How does a small helical protein hold on to a surface that is partly oily and partly charged? Hydrocarbon side chains need close-fitting partners, while polar groups need something in return for the water they give up. That is the problem posed by FlgB, a rod protein of the bacterial flagellar basal body, where the site mixes leucines and aromatic rings with arginine, lysine and glutamate.

The target sequence is: MALVGLERALDVLVMRAQVLAGNLANASTPGYLRRDVPFYEAMRTALAGQPLSRVPTRLDMTSAVRGDGNNTTPEKELAALTETSLLYRTILQLTEKGLAQLQAAITEGRRV

The starting binder, a three-helix miniprotein of 72 residues, is: MKIEELEKLVDELDKAYDKAEKNPEGFEELLEVLDKLIDFFSENPDSEVSEIILEFLKFEHDGVKEAIKENQ

Computed backbone of the complex, before any changes:
């Protein structure tokens, strides 16, 4: 798996965090339907060599709709946002501190 | 998903990478943390992201394992 895939995953996770934060901000907005990012679909498009002019988002048509027409669940949006943030941090570490960088440092000793 | 556990594992990963950068002995600790992360994401498969990150974790894990083996 190439480092390009990790960097593209970072881009997708940033967009997902923005979408989830929007869901949370609209948890009291009548008629609001939550959106999400289909991460695997976005990643497959990028890895297939097709340009991503923007990360796709989709309406969630499966979540239960409340009496006011809103289908968000603030606790679930917050949990998903936190998960997305932790995954972003994980991938960032793999991208910036991955084995290739460690092997270069060890093989040459410390550069300083 | 067990967010508190994941946060602890991500902190451990950061420290393990820092140690491995300074000492080859840190590769063993890094391998252990990667195993924990692989187990974590394997037991929490309901996220779209879990499958892609598992692929990256397994790739990194195998590379670290080979690096340890080559230094013996």
């Amino acid at each position: 798996m190439a480092l390009v895939g990790l960097e593209r995953a970072l881009d997708v996770l940033v967009m997902r965090a923005q979408v989830l934060a929007g869901n949370l901000a609209n948890a009291s907005t009548p008629g609001y339907l939550r959106r999400d990012v289909p991460f695997y679909e976005a990643m497959r498009t990028a890895l297939a060599g097709q340009p991503l002019s923007r990360v796709p988002t989709r309406l969630d048509m499966t979540s239960a709709v409340r009496g006011d027409g809103n289908n968000t669940t603030p606790e679930k949006e917050l949990a998903a946002l936190t998960e997305t943030s932790l995954l972003y941090r994980t991938i960032l570490q793999l991208t910036e501190k991955g084995l290739a960088q460690l092997q270069a440092a060890i093989t040459e000793g410390r550069r300083v | 998903m067990k967010i508190e556990e994941l946060e602890k594992l991500v902190d451990e990963l950061d420290k393990a990478y820092d140690k491995a950068e300074k000492n080859p002995e840190g590769f063993e600790e890094l391998l252990e943390v990667l195993d924990k992360l692989i187990d974590f994401f394997s037991e929490n498969p309901d996220s779209e992201v879990s499958e892609i990150i598992l692929e990256f974790l397994k790739f990194e894990h195998d590379g670290v394992k080979e690096a340890i083996k080559e230094n013996q």

Every structure and binding outcome here is a computer prediction, not a measurement. Each trial makes substitutions in the binder and is compared with the working design, the best one up to that point.

Q: Is Glu7→Pro + Val64→Asn good or bad for binding?

A: Bad, the prediction says. Glu7, in the first helix, lies against target Leu86, and Val64, in the third, grazes target Leu99. The variant cannot be placed reliably, so its contacts are unknown. Proline lacks the backbone NH that a helix uses for hydrogen bonding, which makes it a suspect, but the two substitutions are not separated.

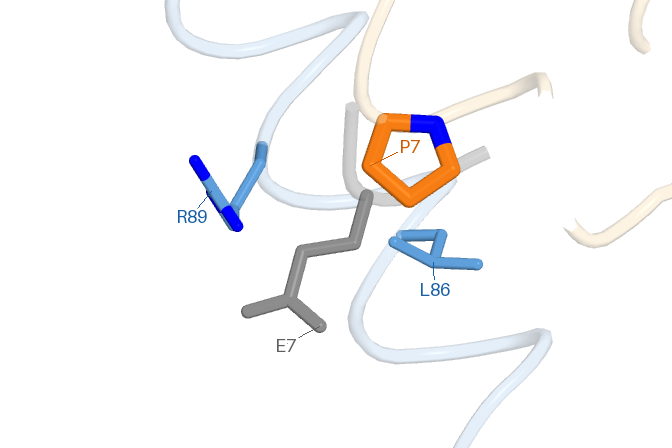
Glu7→Pro near target Leu86 and Arg89, with the old side chain gray, the new one orange and target residues blue. Here and below, any dashes link polar atoms that lie close in one sampled model; the text counts only contacts that most of the models share.

Q: What does Ile3→Val + Ile53→Leu do to affinity?

A: It leaves predicted affinity about unchanged. In the first helix, position 3 trades target Ala79 and Leu86 for Thr82. In the third, position 53 keeps target Leu87 and Ile91 but loses Thr90. Hydrocarbon replaces hydrocarbon at both places, and the starting sequence remains the working design.

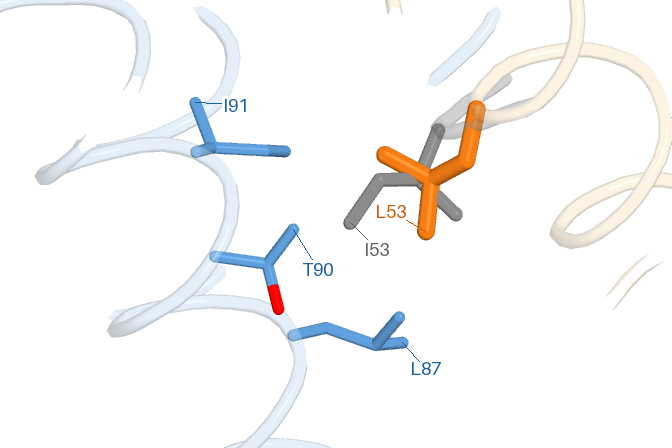
Ile53→Leu beside target Leu87, Thr90 and Ile91.

Q: Is Val49→Ala + Ile52→Glu worth making?

A: Not for binding; little change is expected. Both sit early in the third helix, Val49 against target Phe39 and Leu87, and Ile52 against Phe39 and Tyr40. One might expect a charge beside those rings to be costly, but the variant's pose is too uncertain to explain the result. We keep neither.

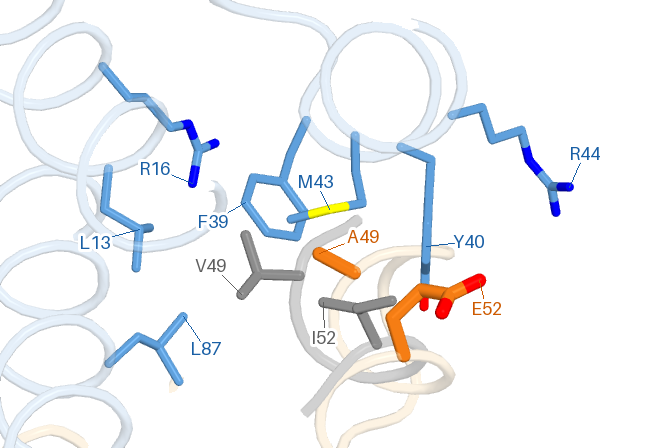
Val49→Ala + Ile52→Glu, overlaid on the earlier pose, near target Phe39, Tyr40 and Leu87.

Q: How does Ile3→Leu look for binding?

A: Promising: predicted binding improves. Isoleucine touches target Ala79 and Leu86, whereas leucine touches Glu83 and Leu86. The two are the same size, so the gain probably comes from shape, with leucine branching farther from the backbone and also sitting more comfortably in a helix. Leu3 enters the working design.

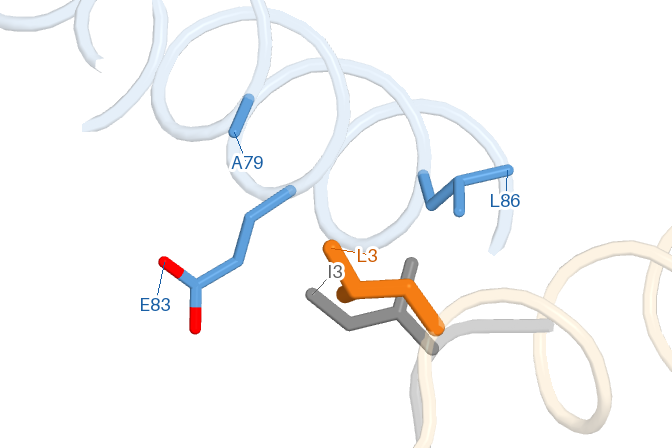
Ile3→Leu near target Ala79, Glu83 and Leu86, with the old binder overlaid on the new pose.

Q: Does Val49→Ala + Ala67→Leu improve binding?

A: No, it is predicted to weaken it. In the working design Val49 meets target Phe39 and Tyr40, and alanine keeps only Phe39. Farther along the third helix, Leu67 reaches target Gln103, where alanine had no stable partner. The binder also shifts, so we cannot assign the loss to either substitution.

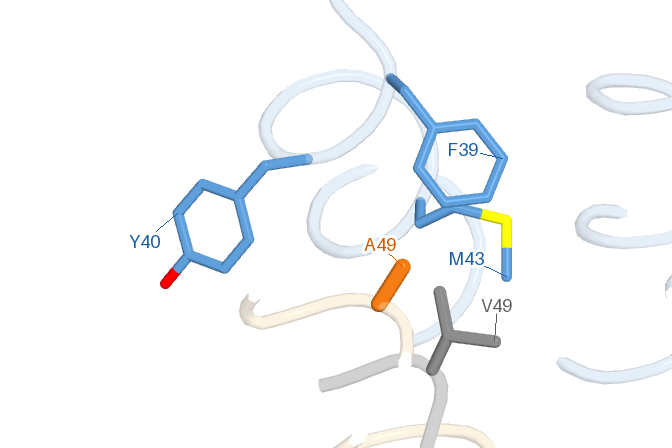
Val49→Ala beside target Phe39, Tyr40 and Met43.

Q: Is Glu21→Ala + Phe56→Ile good or bad for binding?

A: Neither, by the prediction. Glu21, late in the first helix, has no stable partner, and alanine only brushes target Leu102. In the third helix, Phe56 rests against the target's Leu6, while isoleucine reaches the target's Met1, Leu6 and Leu94. A branched hydrocarbon apparently can stand in for the ring here, but the pair is not kept.

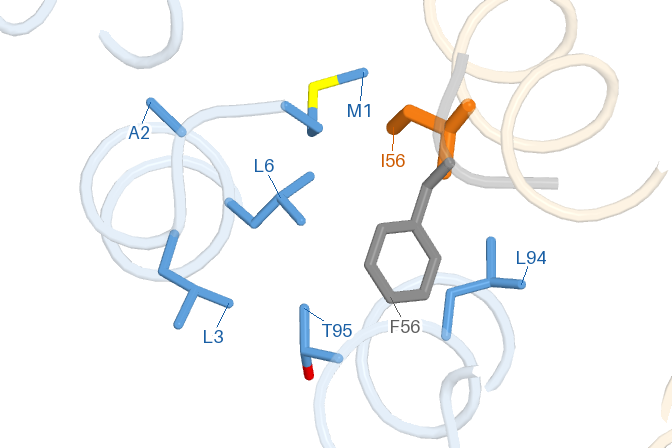
Phe56→Ile among the target's Met1, Leu6 and Leu94.

Q: What does Tyr17→Met + Ile52→Val do to affinity?

A: It lowers predicted affinity. Tyr17, in the first helix, lies along target Lys97, and Ile52 now touches target Leu47. The variant has no dependable pose. Exchanging a flat ring for a flexible chain might loosen the fit, but the shortening at 52 could also contribute.

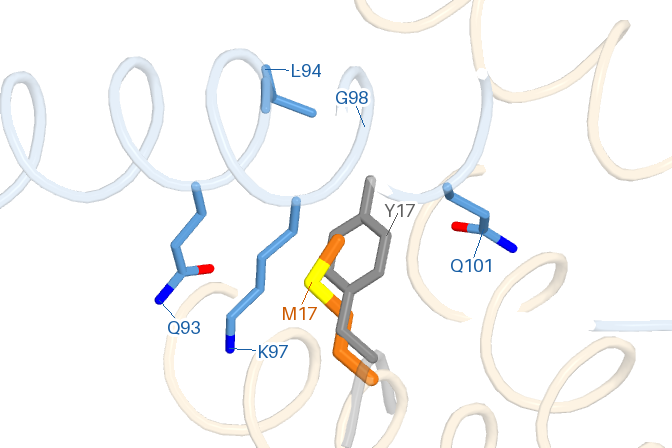
Tyr17→Met, overlaid on the earlier pose, near target Gln93, Leu94 and Lys97.

Q: Is Val49→Ala + Ile53→Val worth making?

A: Probably, yes. A large gain in binding is predicted. Position 49 goes from target Phe39 and Tyr40 to Arg16 and Phe39, while position 53, though smaller, adds target Leu87 and Thr90 to Ile91. The binder shifts, and its Tyr17 and Phe27 pick up target Leu94 and Ile106, respectively.

Trimming neighboring turns of the third helix may let the whole binder settle better. Yet Ala49 brought no gain in its earlier pairings, and Val53 is untested alone, so the credit belongs to the pair. Both join the working design.

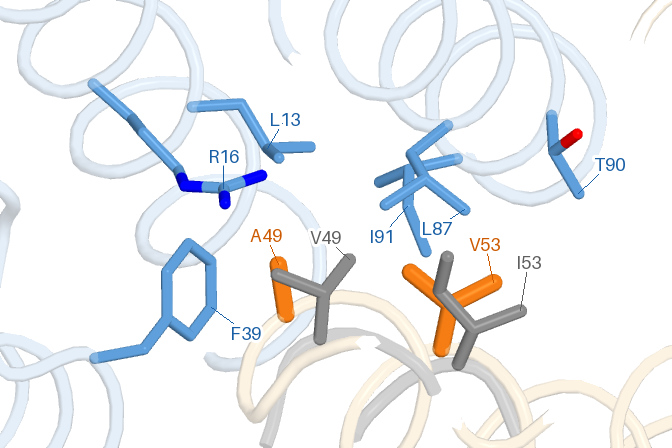
Val49→Ala + Ile53→Val near target Arg16, Phe39, Leu87, Thr90 and Ile91, with the old binder overlaid on the new pose.

Q: How does Leu6→Phe look for binding?

A: Poor; predicted binding deteriorates sharply. The binder's Leu6, in the first helix, touches target Leu86, and the ring adds Leu87. Elsewhere, however, binder Ser47 loses its hydrogen bond to target Glu83, and binder Tyr17 and Phe27 lose target Leu102 and Ile106. The extra bulk seems to gain a local contact at the expense of the wider fit.

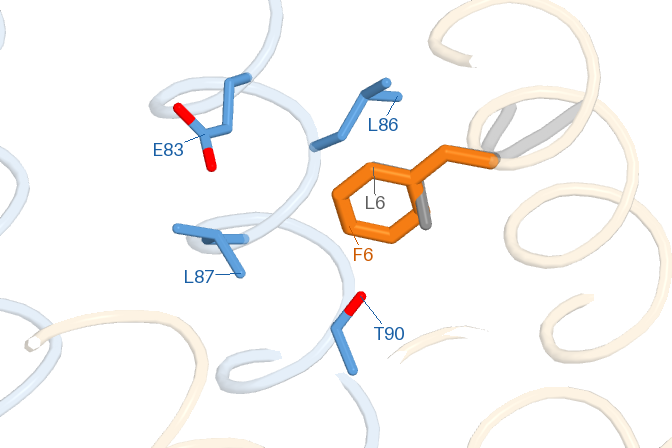
Leu6→Phe beside target Glu83, Leu86 and Leu87.

Q: Does Ser47→Met improve binding?

A: No, it makes predicted binding much worse. Ser47, in the loop before the third helix, hydrogen-bonds to target Glu83. Methionine touches that glutamate but has no hydroxyl to offer it. The binder shifts, and its Tyr17 loses target Leu102. Both the missing bond and the added length plausibly matter.

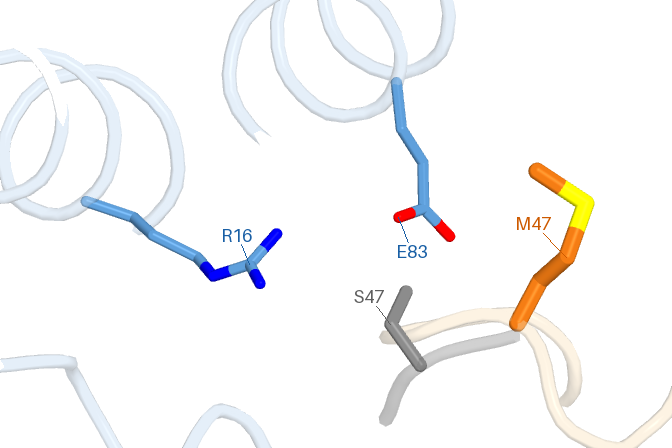
Ser47→Met near target Arg16 and Glu83.

Q: Is Tyr17→Arg + Glu60→Tyr good or bad for binding?

A: Very bad, as modelled. Tyr17 now spans target Gln93, Leu94, Lys97, Gly98 and Leu102. Glu60, in the third helix, lies against target Leu94, Gly98 and Leu99 and hydrogen-bonds to the Leu99 backbone. No reliable pose emerges for the variant. Arginine would bring positive charge near the lysine, and tyrosine would replace a bonding carboxylate with a bulky ring; either could be responsible.

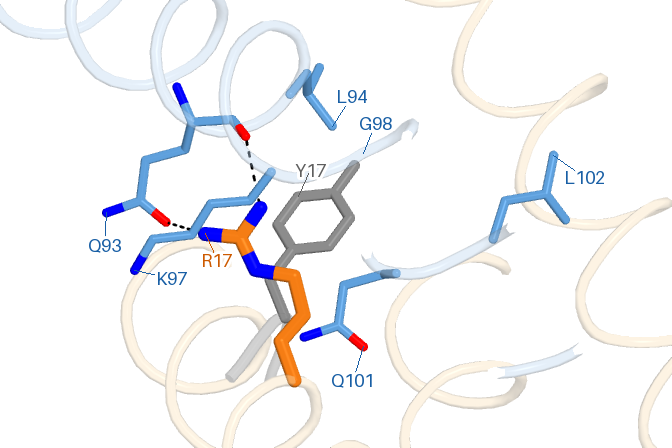
Tyr17→Arg near target Gln93, Leu94, Lys97 and Leu102.

Q: What does Leu6→Phe + Asn71→Gln do to affinity?

A: It lowers predicted affinity greatly. Position 71, at the end of the third helix, just skims target Ile106 either way. Phe6 again adds target Leu87 to Leu86, and the bond from binder Ser47 to target Glu83 again disappears. Since phenylalanine alone caused a large loss, it is the likely cause here.

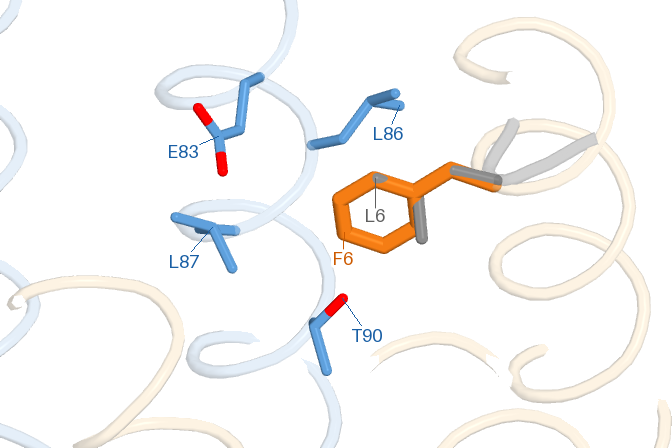
Leu6→Phe near target Glu83, Leu86, Leu87 and Thr90.

Q: Is Glu48→Met + Ala49→Leu worth making?

A: Probably not; binding is predicted to fall steeply. Glu48, at the start of the third helix, touches target Tyr40 and hydrogen-bonds to the backbone of Phe39 and Tyr40. Methionine touches Tyr40 and Met43 but makes neither bond. Leu49 keeps target Phe39 and exchanges Arg16 for Leu87. The binder shifts, and its Tyr17 and Phe27 both leave target Leu102. Lost bonds, added bulk or both may explain it.

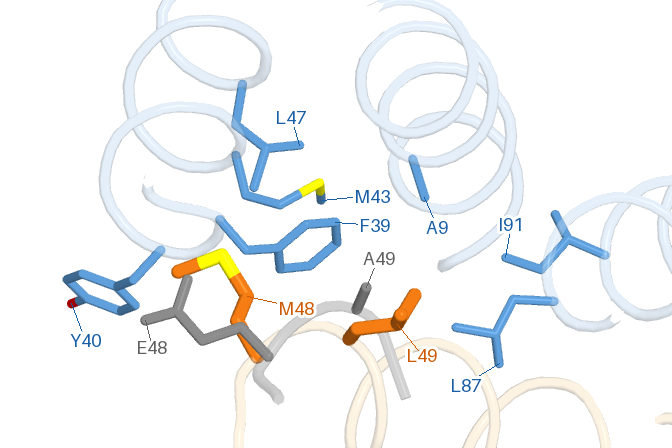
Glu48→Met + Ala49→Leu near target Phe39, Tyr40, Met43 and Leu87, with the old binder overlaid on the new pose.

Q: How does Glu60→Leu look for binding?

A: Poor, with a large predicted loss. Leucine might seem a natural neighbor for target Leu94 and Leu99, but its side chain cannot replace glutamate's hydrogen bond to the Leu99 backbone. The variant's placement is uncertain, so that reason is an inference, although it also fits the earlier trial with tyrosine here.

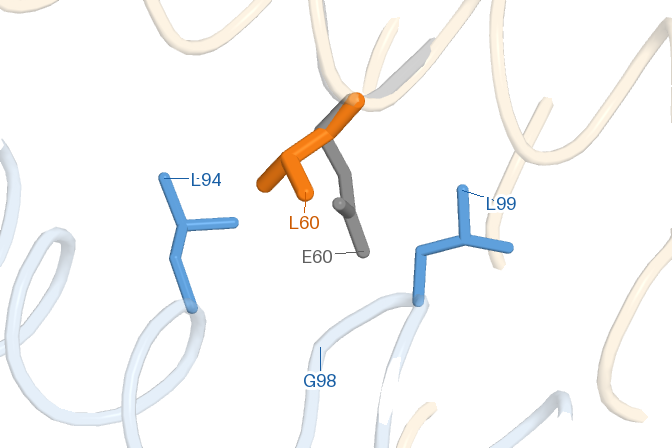
Glu60→Leu, overlaid on the earlier pose, near target Leu94, Gly98 and Leu99.

Q: Does Glu48→Ile + Gln72→Glu improve binding?

A: No, predicted binding is much worse. Isoleucine touches target Phe39 and Tyr40 without bonding to their backbone, and binder Glu51 loses its hydrogen bond to Tyr40 too. Position 72, the binder's last residue, has no stable partner in either form. Suspicion therefore falls on position 48, where both nonpolar replacements remove the same bonds, though neither is tested alone.

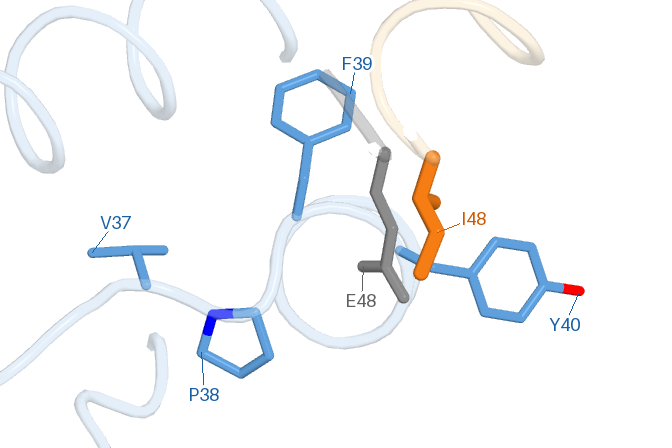
Glu48→Ile beside target Val37, Pro38, Phe39 and Tyr40.

Q: Is Glu7→Ala good or bad for binding?

A: Neither; predicted binding hardly moves. Alanine touches target Leu86 just as glutamate does, although a backbone hydrogen bond between binder Asp14 and target Gln93 is lost. This carboxylate appears dispensable, which suggests that the earlier loss with proline was not about removing charge. The working design keeps Glu7.

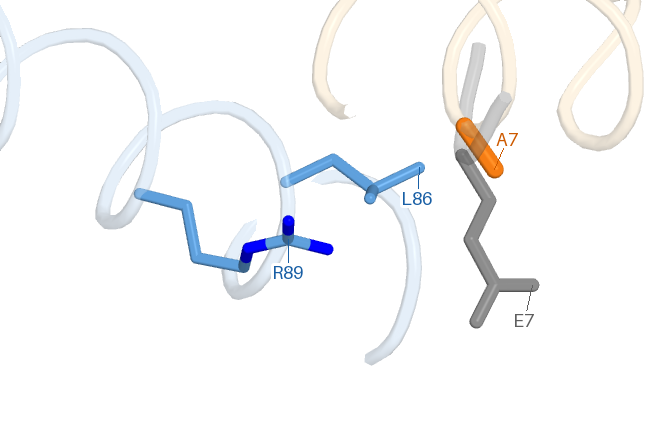
Glu7→Ala near target Leu86 and Arg89.

Q: What does Asp14→Asn + Ile52→Val do to affinity?

A: It raises predicted affinity. In the first helix, Asn14 retains aspartate's contact and backbone hydrogen bond with target Gln93, while the salt bridge to target Lys97 becomes a hydrogen bond. Val52, like isoleucine, touches target Phe39 and Tyr40. A neutral amide may be cheaper to draw out of water, but the contacts do not clearly explain the gain or divide the credit. Both substitutions enter the working design.

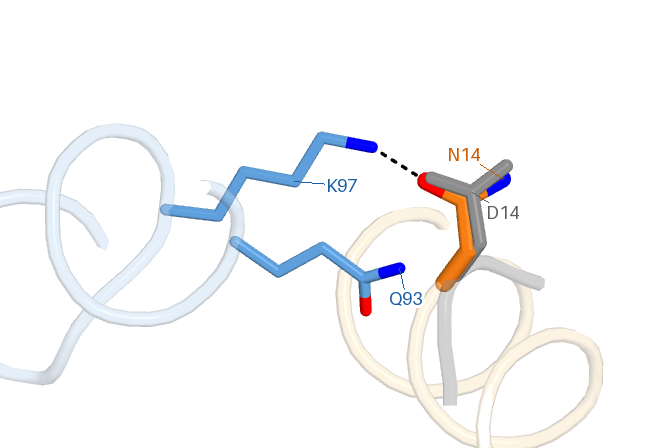
Asp14→Asn beside target Gln93 and Lys97.

Q: Is Asp11→Asn + Tyr17→Leu worth making?

A: Probably not; a large drop in binding is predicted. In the first helix, Asp11's salt bridge with target Arg89 becomes a hydrogen bond. Leu17 keeps target Gln93 and Lys97 but gives up Leu94, Gly98 and Leu102. Every replacement of Tyr17 has accompanied a loss, suggesting that the ring's reach matters, although the lost salt bridge may share the blame.

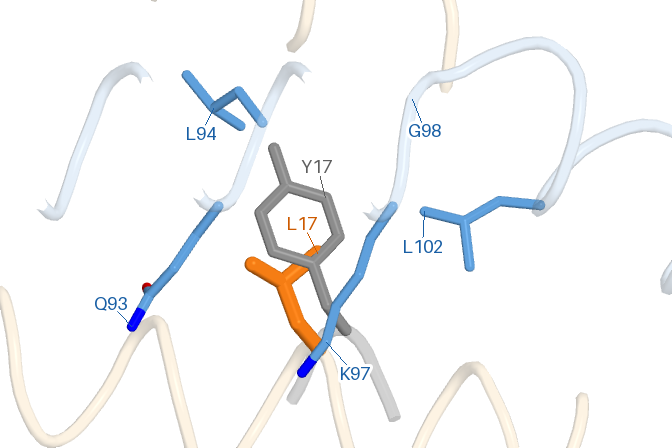
Tyr17→Leu near target Gln93, Leu94, Lys97, Gly98 and Leu102.

Q: How does Leu13→Lys + Leu57→Ala look for binding?

A: Poor; modelled binding weakens greatly. The binder's Leu13, in the first helix, rests against target Gln93, whereas lysine hydrogen-bonds to the backbone of target Thr90. In the third helix, Leu57 covers target Thr90 and Leu94, and alanine holds neither. Binder Tyr17 also loses Leu94. One new bond apparently cannot repay the lost nonpolar packing.

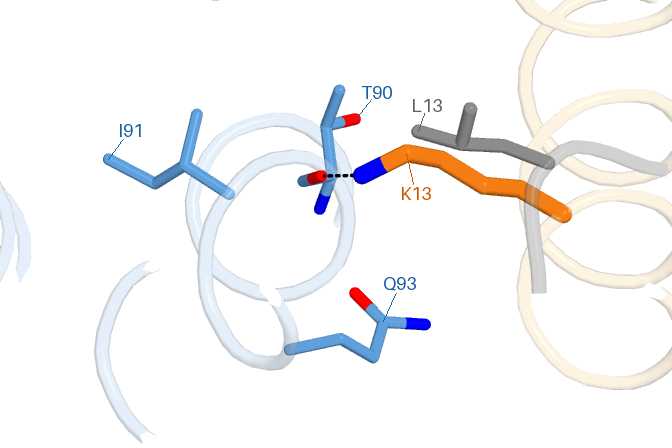
Leu13→Lys near target Thr90, Ile91 and Gln93.

The best design overall carries Ile3→Leu + Asp14→Asn + Val49→Ala + Ile52→Val + Ile53→Val. It is predicted to bind far better than the start, and its interface is modelled with confidence.

Its sequence is: MKLEELEKLVDELNKAYDKAEKNPEGFEELLEVLDKLIDFFSENPDSEASEVVLEFLKFEHDGVKEAIKENQ

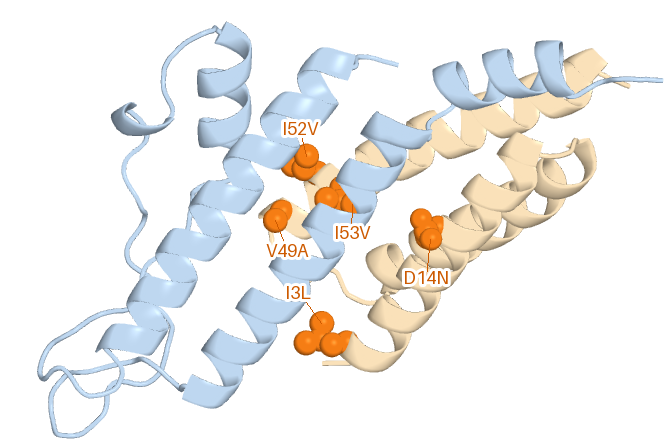
The final complex, with the target pale blue, the binder pale orange and the side chains that differ from the start as orange spheres.

So what does FlgB want from a binder? The predictions favor closely fitted nonpolar side chains along the first and third helices: leucines at binder positions 3 and 6 against the target stretch from Ala79 to Leu86, and the compact set of Ala49, Val52 and Val53 against target Phe39, Tyr40, Leu87 and Ile91. They also favor keeping binder Tyr17 across target Gln93 to Leu102, with binder Leu13 and Leu57 nearby, though this evidence comes from paired substitutions.

Around that packing, they favor specific polar partners: binder Ser47 for target Glu83, Glu48 for the backbone of target Phe39 and Tyr40, and Glu60 for the backbone of target Leu99. Binder Asp11 pairs with target Arg89, and Asn14 and Asp18 with target Lys97. Binder position 7 tolerates alanine, and 56 appears to accept isoleucine.

The predictions argue against a ring at binder position 6, against nonpolar replacements at 47, 48 and 60, and, less firmly, against proline in the first helix or a large residue at 49. On this surface, a new local contact is a poor bargain when it costs a hydrogen bond or disturbs the fit elsewhere.